Student: The target is a cupin domain-containing protein, or possibly one domain of it, and the binder is a nanobody of 126 residues.

Target sequence: MHITDCRQGRYGRVMDGSLLAEVLHPERAGMPAFGCSIARAIVREGEATLPHRLRKSAEVYYILAGAGIMHLGSASAAVRADMLVYIPPGTVQWIENTGTGDLVFLCIVDPSWQPADEELIG

Starting nanobody: EVQLLESGGGEVQPGGSLRLSCAASGFTISTYAMSWYRQAPGKQREWVSTILLRGLTVYAESVKGRFTISRDNAKNTLYLQMSSLRAEDTAVYYCAALKPGPARPRVDDESNADYWGQGTLVTVKP

Predicted structure:
């Protein structure tokens, strides 16, 4: 049985400026076999992530709390809790917190996230 | 050849202030995330602060509210303004340039640093 309390993850500031904990990745010791990875991200009030992309993997954001604007390439849309965003491979992505309090979301990456697949655009 | 040269260290009384500088050559400072680290005698090097590509600043809890990281892109120089200094701030302070690459590495992970300075000593007198 593998149960994780994702609020208790090892959060830290990452290069896109969000607070992030990786909560499931099949290549980490002790983790179950799975085709994708999951991280939980926090963007503080008034902050945004830096633009970045995954070359080969697709990503899904599932918004857990808060409100913001999702940017995919030149398109953008408002997001709030219980919304899901599909991010195709190769798409420049960034999200901004336009609400009050934290913007909190899951990042589901399929195939699982790899450092060589990701590019910070800046 | 890339160089990072720290300066501004010295002795200071508790509660005092210092400004550290880190002059960069061989690359453009605005294209890197830039960090300060420190190492007290006999201790492991610890992360102090980072300034990200678009100017977001992040601080270790132990220095938050007392230290301010900034940079001057025209002078290609990183700064650390330190105030309300305490004895536990005594350390050699290093600047570091963090490799542009993936978005998920942690800013406080020194293994992501491409370039390091030689360090400048800050001593807070008892």
């Amino acid at each position: 049985m593998h149960i994780t309390d994702c609020r208790q993850g090892r959060y830290g500031r990452v290069m896109d400026g969000s607070l992030l904990a990786e909560v499931l990745h099949p290549e980490r010791a002790g983790m179950p076999a799975f085709g994708c990875s999951i991280a939980r991200a926090i963007v503080r009030e008034g902050e945004a992530t830096l633009p970045h992309r995954l070359r080969k993997s697709a990503e899904v954001y599932y918004i857990l709390a808060g409100a913001g604007i999702m940017h995919l390439g030149s398109a953008s849309a408002a997001v709030r809790a219980d919304m899901l965003v599909y991010i195709p491979p190769g798409t420049v992505q960034w999200i901004e917190n336009t609400g009050t309090g934290d913007l909190v979301f899951l990042c589901i990456v399929d195939p699982s996230w790899q450092p060589a697949d990701e590019e910070l655009i800046g | 050849e890339v160089q990072l040269l720290e300066s501004g260290g010295g002795e200071v009384q508790p509660g005092g202030s210092l400004r550290l500088s880190c002059a960069a050559s061989g690359f453009t400072i605005s294209t890197y995330a830039m960090s300060w680290y420190r190492q007290a005698p006999g201790k492991q090097r610890e992360w102090v602060s980072t300034i990200l590509l678009r100017g977001l600043t992040v601080y270790a809890e132990s220095v938050k509210g007392r230290f301010t990281i900034s940079r001057d892109n025209a002078k290609n120089t990183l700064y650390l303004q330190m105030s309300s200094l305490r004895a536990e701030d005594t350390a050699v302070y290093y600047c570091a340039a963090l490799k542009p690459g993936p978005a998920r590495p942690r800013v406080d992970d020194e293994s992501n640093a491409d370039y390091w300075g030689q360090g400048t000593l800050v001593t807070v007198k008892p």

Where do they meet?

Tutor: At a patch of target strands and loops that includes R13 to G17, L50 to H52, E59 and W113 to G122, reached mainly by the nanobody's CDR2 and CDR3 loops. The structures are predictions, and every effect on binding is judged from them by computation, not measured. Numbering is sequential along each chain, with no antibody scheme.

Student: Each design is made from the best so far, the parent sequence, and compared with it. What does P100→F do?

Tutor: It scores far below the parent sequence. P100 in CDR3 has no steady target contact, yet with phenylalanine the complex cannot be placed reliably. Proline may help shape the loop, or the aromatic ring may be hard to accommodate.

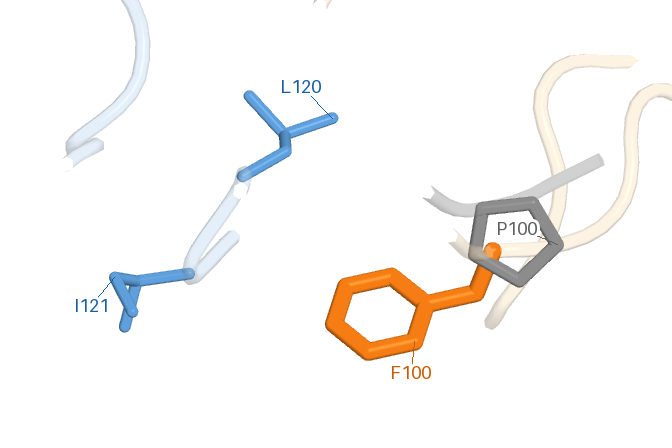
P100→F laid onto the earlier pose near target L120 and I121, with the old side chain gray, the new one orange and target residues blue. These views use one predicted model apiece and draw its polar contacts as dashes; a bond that most other predictions lack is treated as absent in the text.

Student: And A103→Y?

Tutor: Computed binding goes down sharply. Binder A103 hydrogen-bonds through its backbone to target M15, D16 and E118, and nestles against D16, H52 and E118. With tyrosine the pose becomes uncertain, which suggests a space suited to little more than a methyl group.

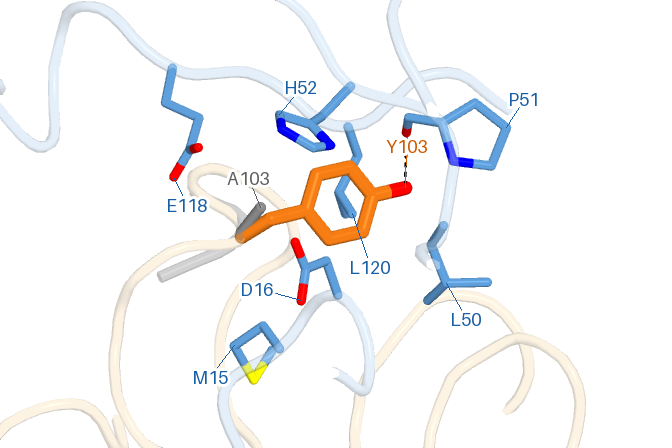
A103→Y among target M15, D16, H52 and E118.

Student: What about G101→T?

Tutor: The design scores below the parent sequence. Glycine's backbone hydrogen bond with target L120 is lost, and threonine only grazes target E119 and L120. The loop may need a backbone shape that glycine adopts more easily.

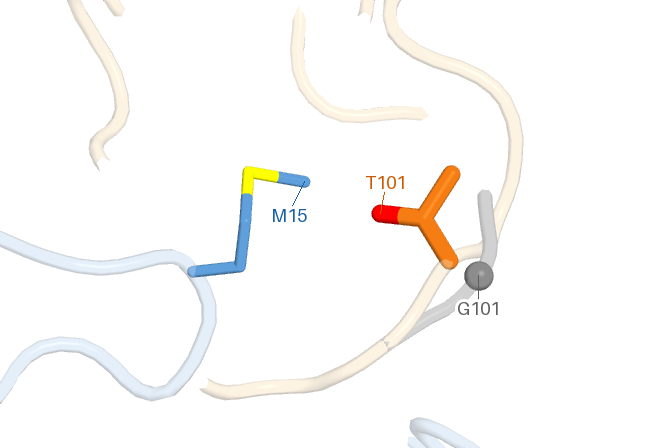
G101→T, shown with target M15.

Student: How does V107→Y fare?

Tutor: It scores far below the parent sequence. Binder V107 pairs its backbone with target R13 and rests against R13, V14 and M15. Tyrosine leaves no dependable pose, so compact valine probably fits along this target strand in a way the large ring cannot.

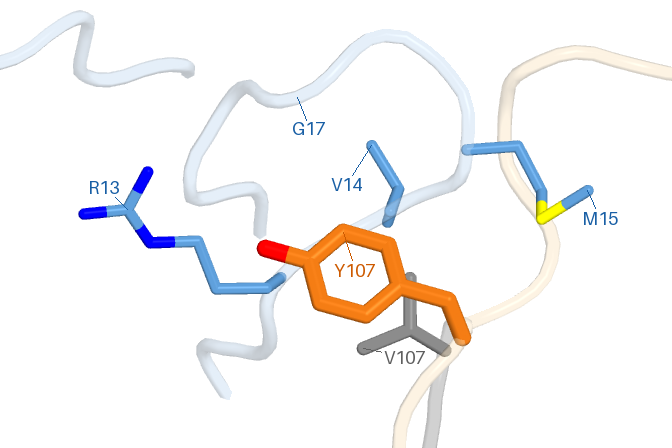
V107→Y beside target R13, V14 and M15.

Student: What happens with P105→Q?

Tutor: Computed binding goes up, and Q105 joins the parent sequence. Both residues lie against target M15 and share a backbone hydrogen bond with it. Elsewhere, binder P102 gains contact with target W113 and binder R106 with target G12, while binder L98 leaves M15 and binder G101 loses its bond to target L120. Removing proline's ring may let CDR3 settle differently.

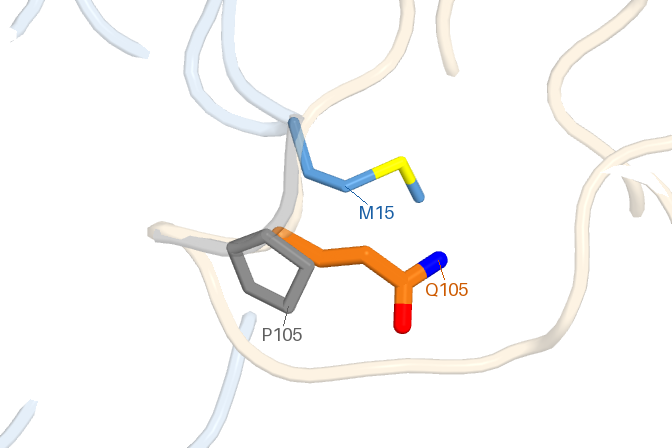
P105→Q next to target M15.

Student: With Q105 in place, what does D108→Y do?

Tutor: Computed binding goes down a long way. The aspartate only brushes target G12 and R13, whereas tyrosine rests on G12, so the contacts do not explain the drop. One possibility is that a negative charge is useful near the positive R13.

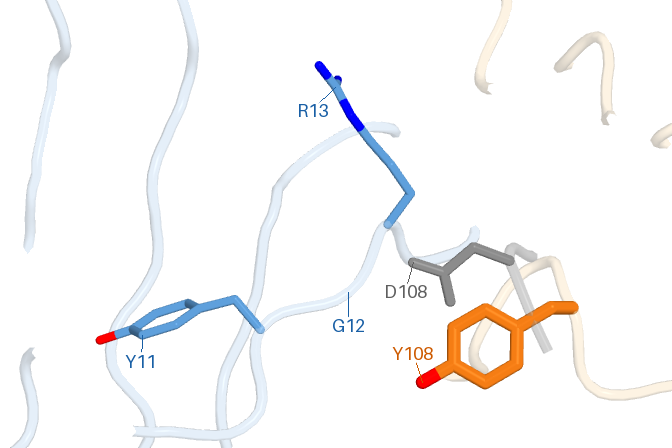
D108→Y near target Y11, G12 and R13.

Student: And A103→Y on this parent sequence?

Tutor: It scores far below it. This time there is a modelled pose, in which tyrosine keeps alanine's backbone bonds and its contacts with target D16, H52 and E118. Touching the same neighbours need not mean fitting comfortably, and crowding is a plausible cost.

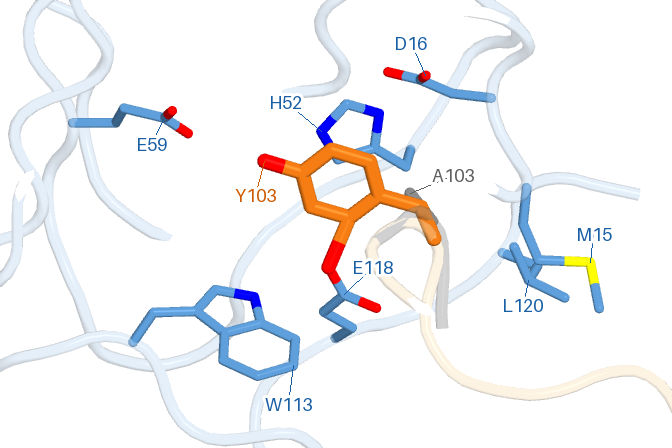
A103→Y with target D16, H52, E59, W113 and E118.

Student: What does K99→A change?

Tutor: Computed binding stays about level, and the parent sequence keeps K99. Lysine and alanine both make only glancing contact with target M15, so this CDR3 side chain appears to contribute little.

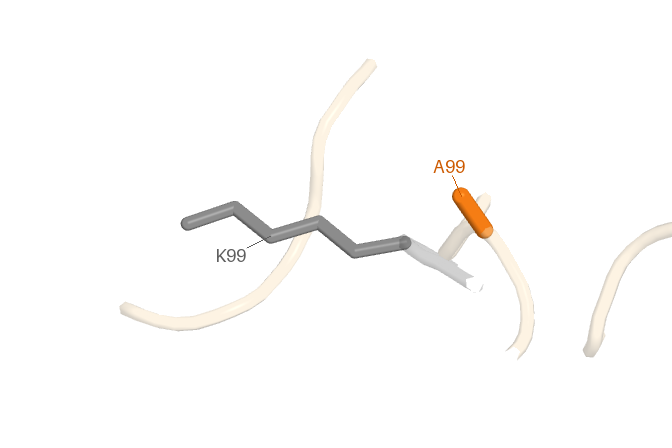
K99→A, with no target residue close enough to be drawn.

Student: How about R104→L?

Tutor: That design scores far below the parent sequence. Binder R104 lies against target L20 and W113, bonds through its backbone to target E118, and forms a salt bridge with target E59. Leucine keeps all of this except the salt bridge, which points to the charge pair as the important loss.

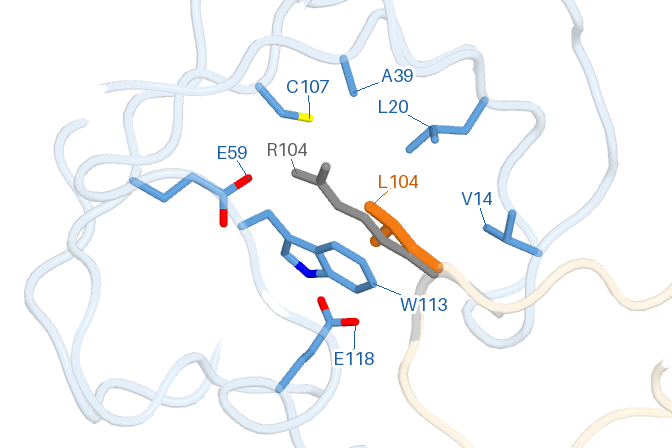
R104→L among target L20, E59, W113 and E118.

Student: What comes of G101→I?

Tutor: Computed binding goes down. In this parent sequence glycine only skims target L120, and isoleucine does no more than skim target E118 and L120. Nearby contacts shift, with binder A103 gaining target L120 but no longer resting on target D16. Threonine and isoleucine both branch close to the backbone, which may hinder the loop's preferred shape.

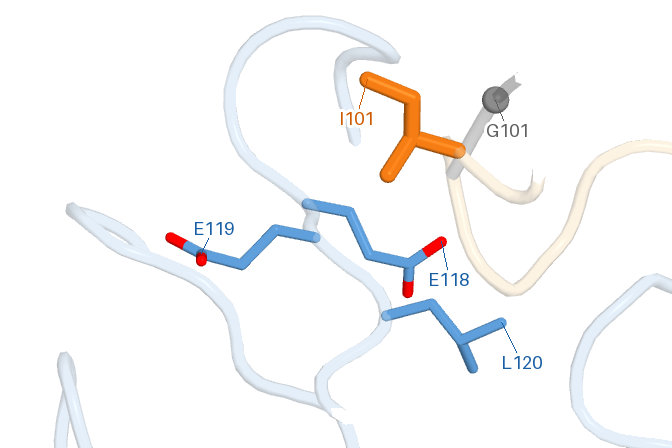
G101→I near target E118, E119 and L120.

Student: And L56→I, in CDR2?

Tutor: It scores about the same as the parent sequence and is not kept. Leucine sits loosely near target D16, G17, A48 and L50, while isoleucine settles onto L50. That closer hydrophobic contact brings no clear predicted benefit.

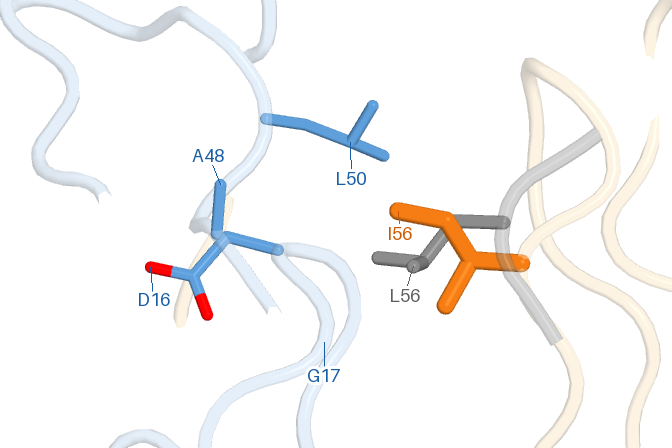
L56→I beside target D16, G17, A48 and L50.

Student: What does R104→V do?

Tutor: Computed binding goes down. Like leucine, valine retains the contacts with target L20, W113 and E118 but cannot pair with target E59, again suggesting that hydrophobic contact alone is not enough. The contacts do not explain why valine costs less than leucine.

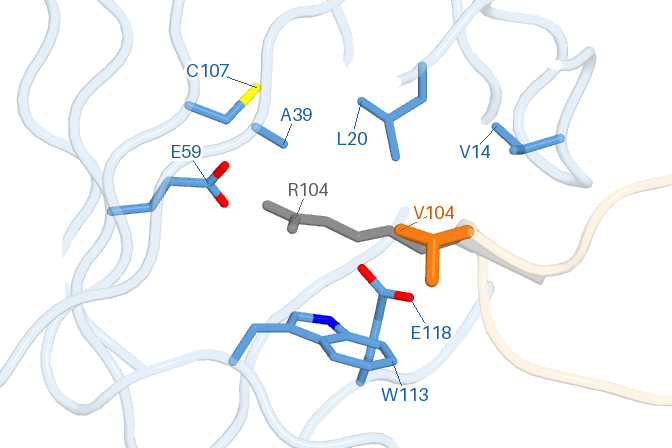
R104→V with target L20, E59, W113 and E118.

Student: What about Q105→R?

Tutor: The design scores roughly level with the parent sequence, so Q105 stays. Arginine makes the same backbone bond and packing contact with target M15. The position seems to accept either long polar side chain, charged or neutral.

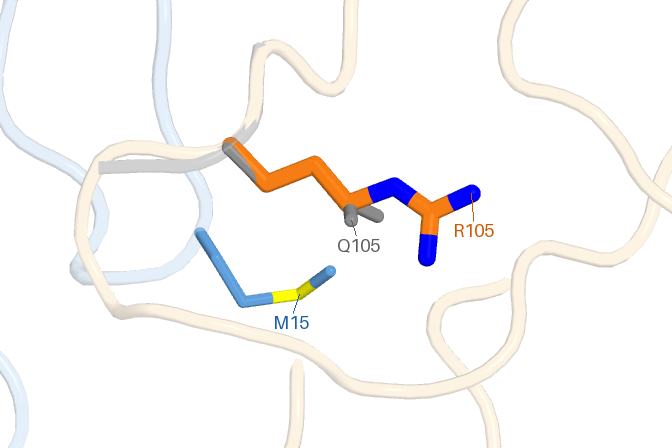
Q105→R next to target M15.

Student: And the binder's L52→I?

Tutor: Computed binding is essentially unchanged, and leucine stays. This CDR2 leucine touches target M15 and L50, whereas isoleucine reaches only M15. Binder R54 also loses L50, while binder L98 regains M15, so the patch appears to tolerate some repacking.

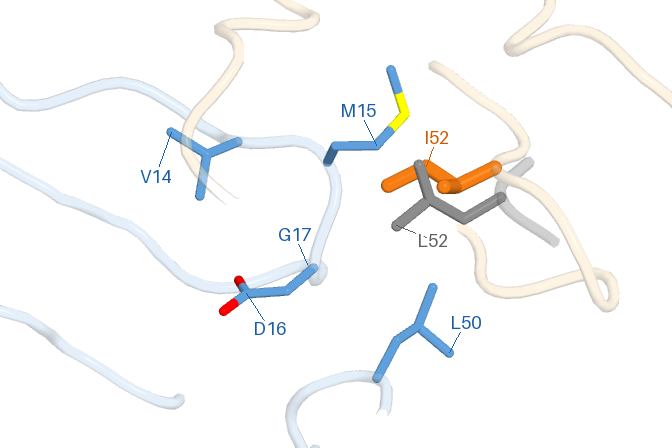
L52→I near target M15 and L50.

Student: How does P102→N turn out?

Tutor: It scores above the parent sequence, and N102 is carried forward with Q105. Proline rests on target W113, P115 and E118; asparagine keeps W113 and E118, while binder L98 and P100 both come against target M15. A less constrained backbone may let the loop gather around that methionine.

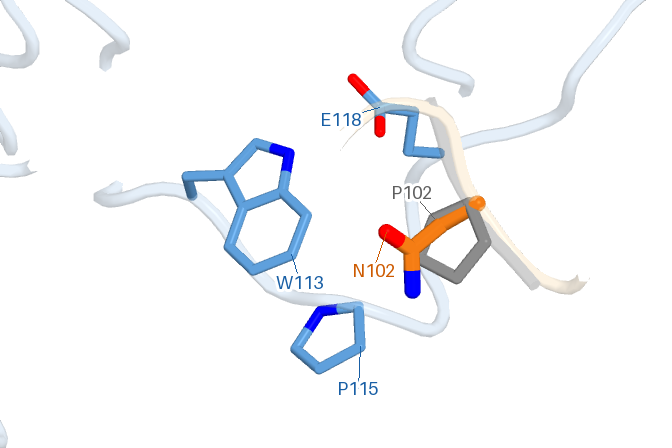
P102→N beside target W113, P115 and E118.

Student: With N102 next door, what does A103→Y do?

Tutor: Computed binding goes down steeply. Tyrosine again keeps alanine's contacts, but binder W47 loses target R13, binder P100 loses target M15, and binder E61 loses a salt bridge with target R44. Binder L56 gains contacts, so the ring may be shifting the whole nanobody. All three backgrounds favor alanine by a wide margin.

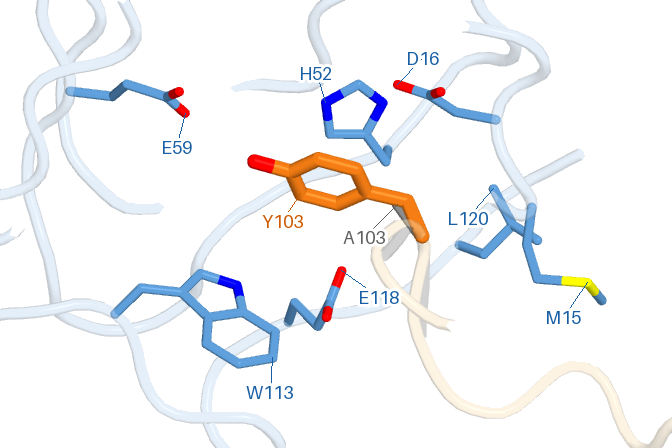
A103→Y amid target M15, D16, H52, W113 and E118.

Student: What happens with L56→K?

Tutor: Computed binding goes up, and K56 enters the parent sequence. Leucine here rests only on target L50. Lysine keeps that contact, adds target G17 and hydrogen-bonds to the backbone of target A48, while binder R54 moves its hydrogen bond from target G122 to I121. Lysine's carbon chain probably supplies the packing, and its amino tip a bond that neither leucine's nor isoleucine's side chain can offer.

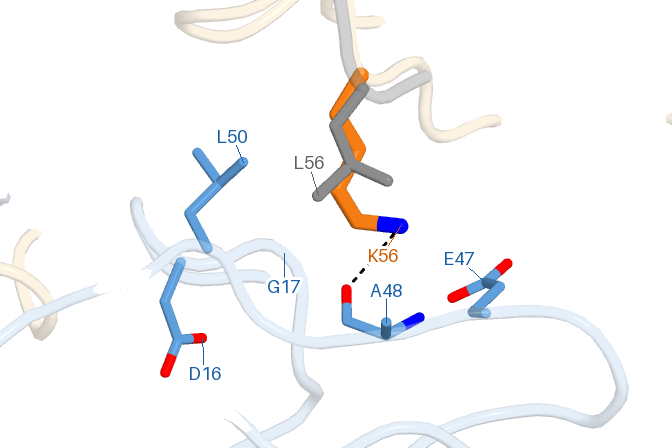
L56→K with target G17, E47, A48 and L50.

Student: And Q105→V?

Tutor: It scores below the parent sequence, which keeps Q105. Valine preserves the backbone bond and packing with target M15, so those contacts give no explanation. Since glutamine outscores proline and valine and is matched by arginine, length, flexibility or polarity may be what matters.

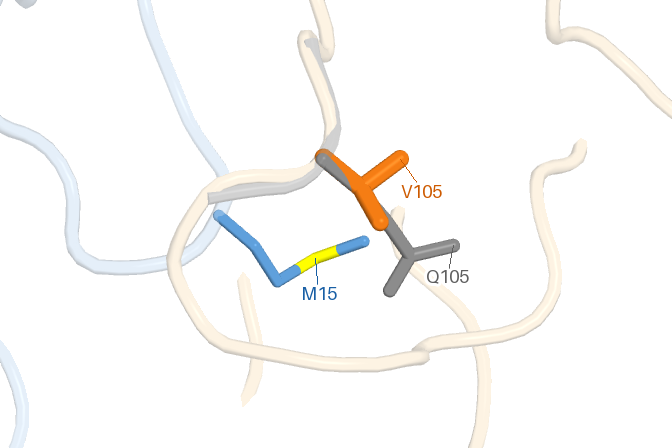
Q105→V beside target M15.

Student: Which design is best overall?

Tutor: The one carrying P105→Q, P102→N and L56→K. It scores far above the starting nanobody, and its interface is predicted with confidence.

Final sequence: EVQLLESGGGEVQPGGSLRLSCAASGFTISTYAMSWYRQAPGKQREWVSTILLRGKTVYAESVKGRFTISRDNAKNTLYLQMSSLRAEDTAVYYCAALKPGNARQRVDDESNADYWGQGTLVTVKP

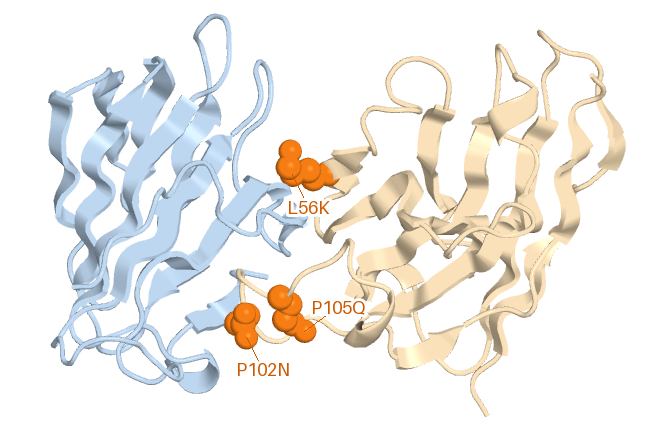
The whole final complex, with the target pale blue, the binder pale orange and side chains that differ from the start as orange spheres.

Student: So what does this target want from a binder?

Tutor: The predictions favor a CDR3 whose backbone, at positions 103, 105 and 107, hydrogen-bonds along target R13, M15 and D16. On that binder stretch they prefer small alanine at 103, compact valine at 107, and arginine at 104 to lie against target L20 and W113 and pair with E59. They also favor a long polar side chain at binder 105, asparagine over proline at 102, and keeping P100, G101 and D108.

In CDR2, they favor hydrophobic contact from position 52 to target M15, and lysine at 56 to combine packing with a bond to target A48. Binder position 99 takes lysine or alanine about equally well.

They disfavor aromatic replacements at binder 100, 103, 107 and 108, side chains branched near the backbone at 101 and 105, and purely hydrophobic substitutes for R104. Even where a residue makes little contact or an edit preserves its contacts, computed binding can go down, so loop shape deserves as much attention as the contacts themselves.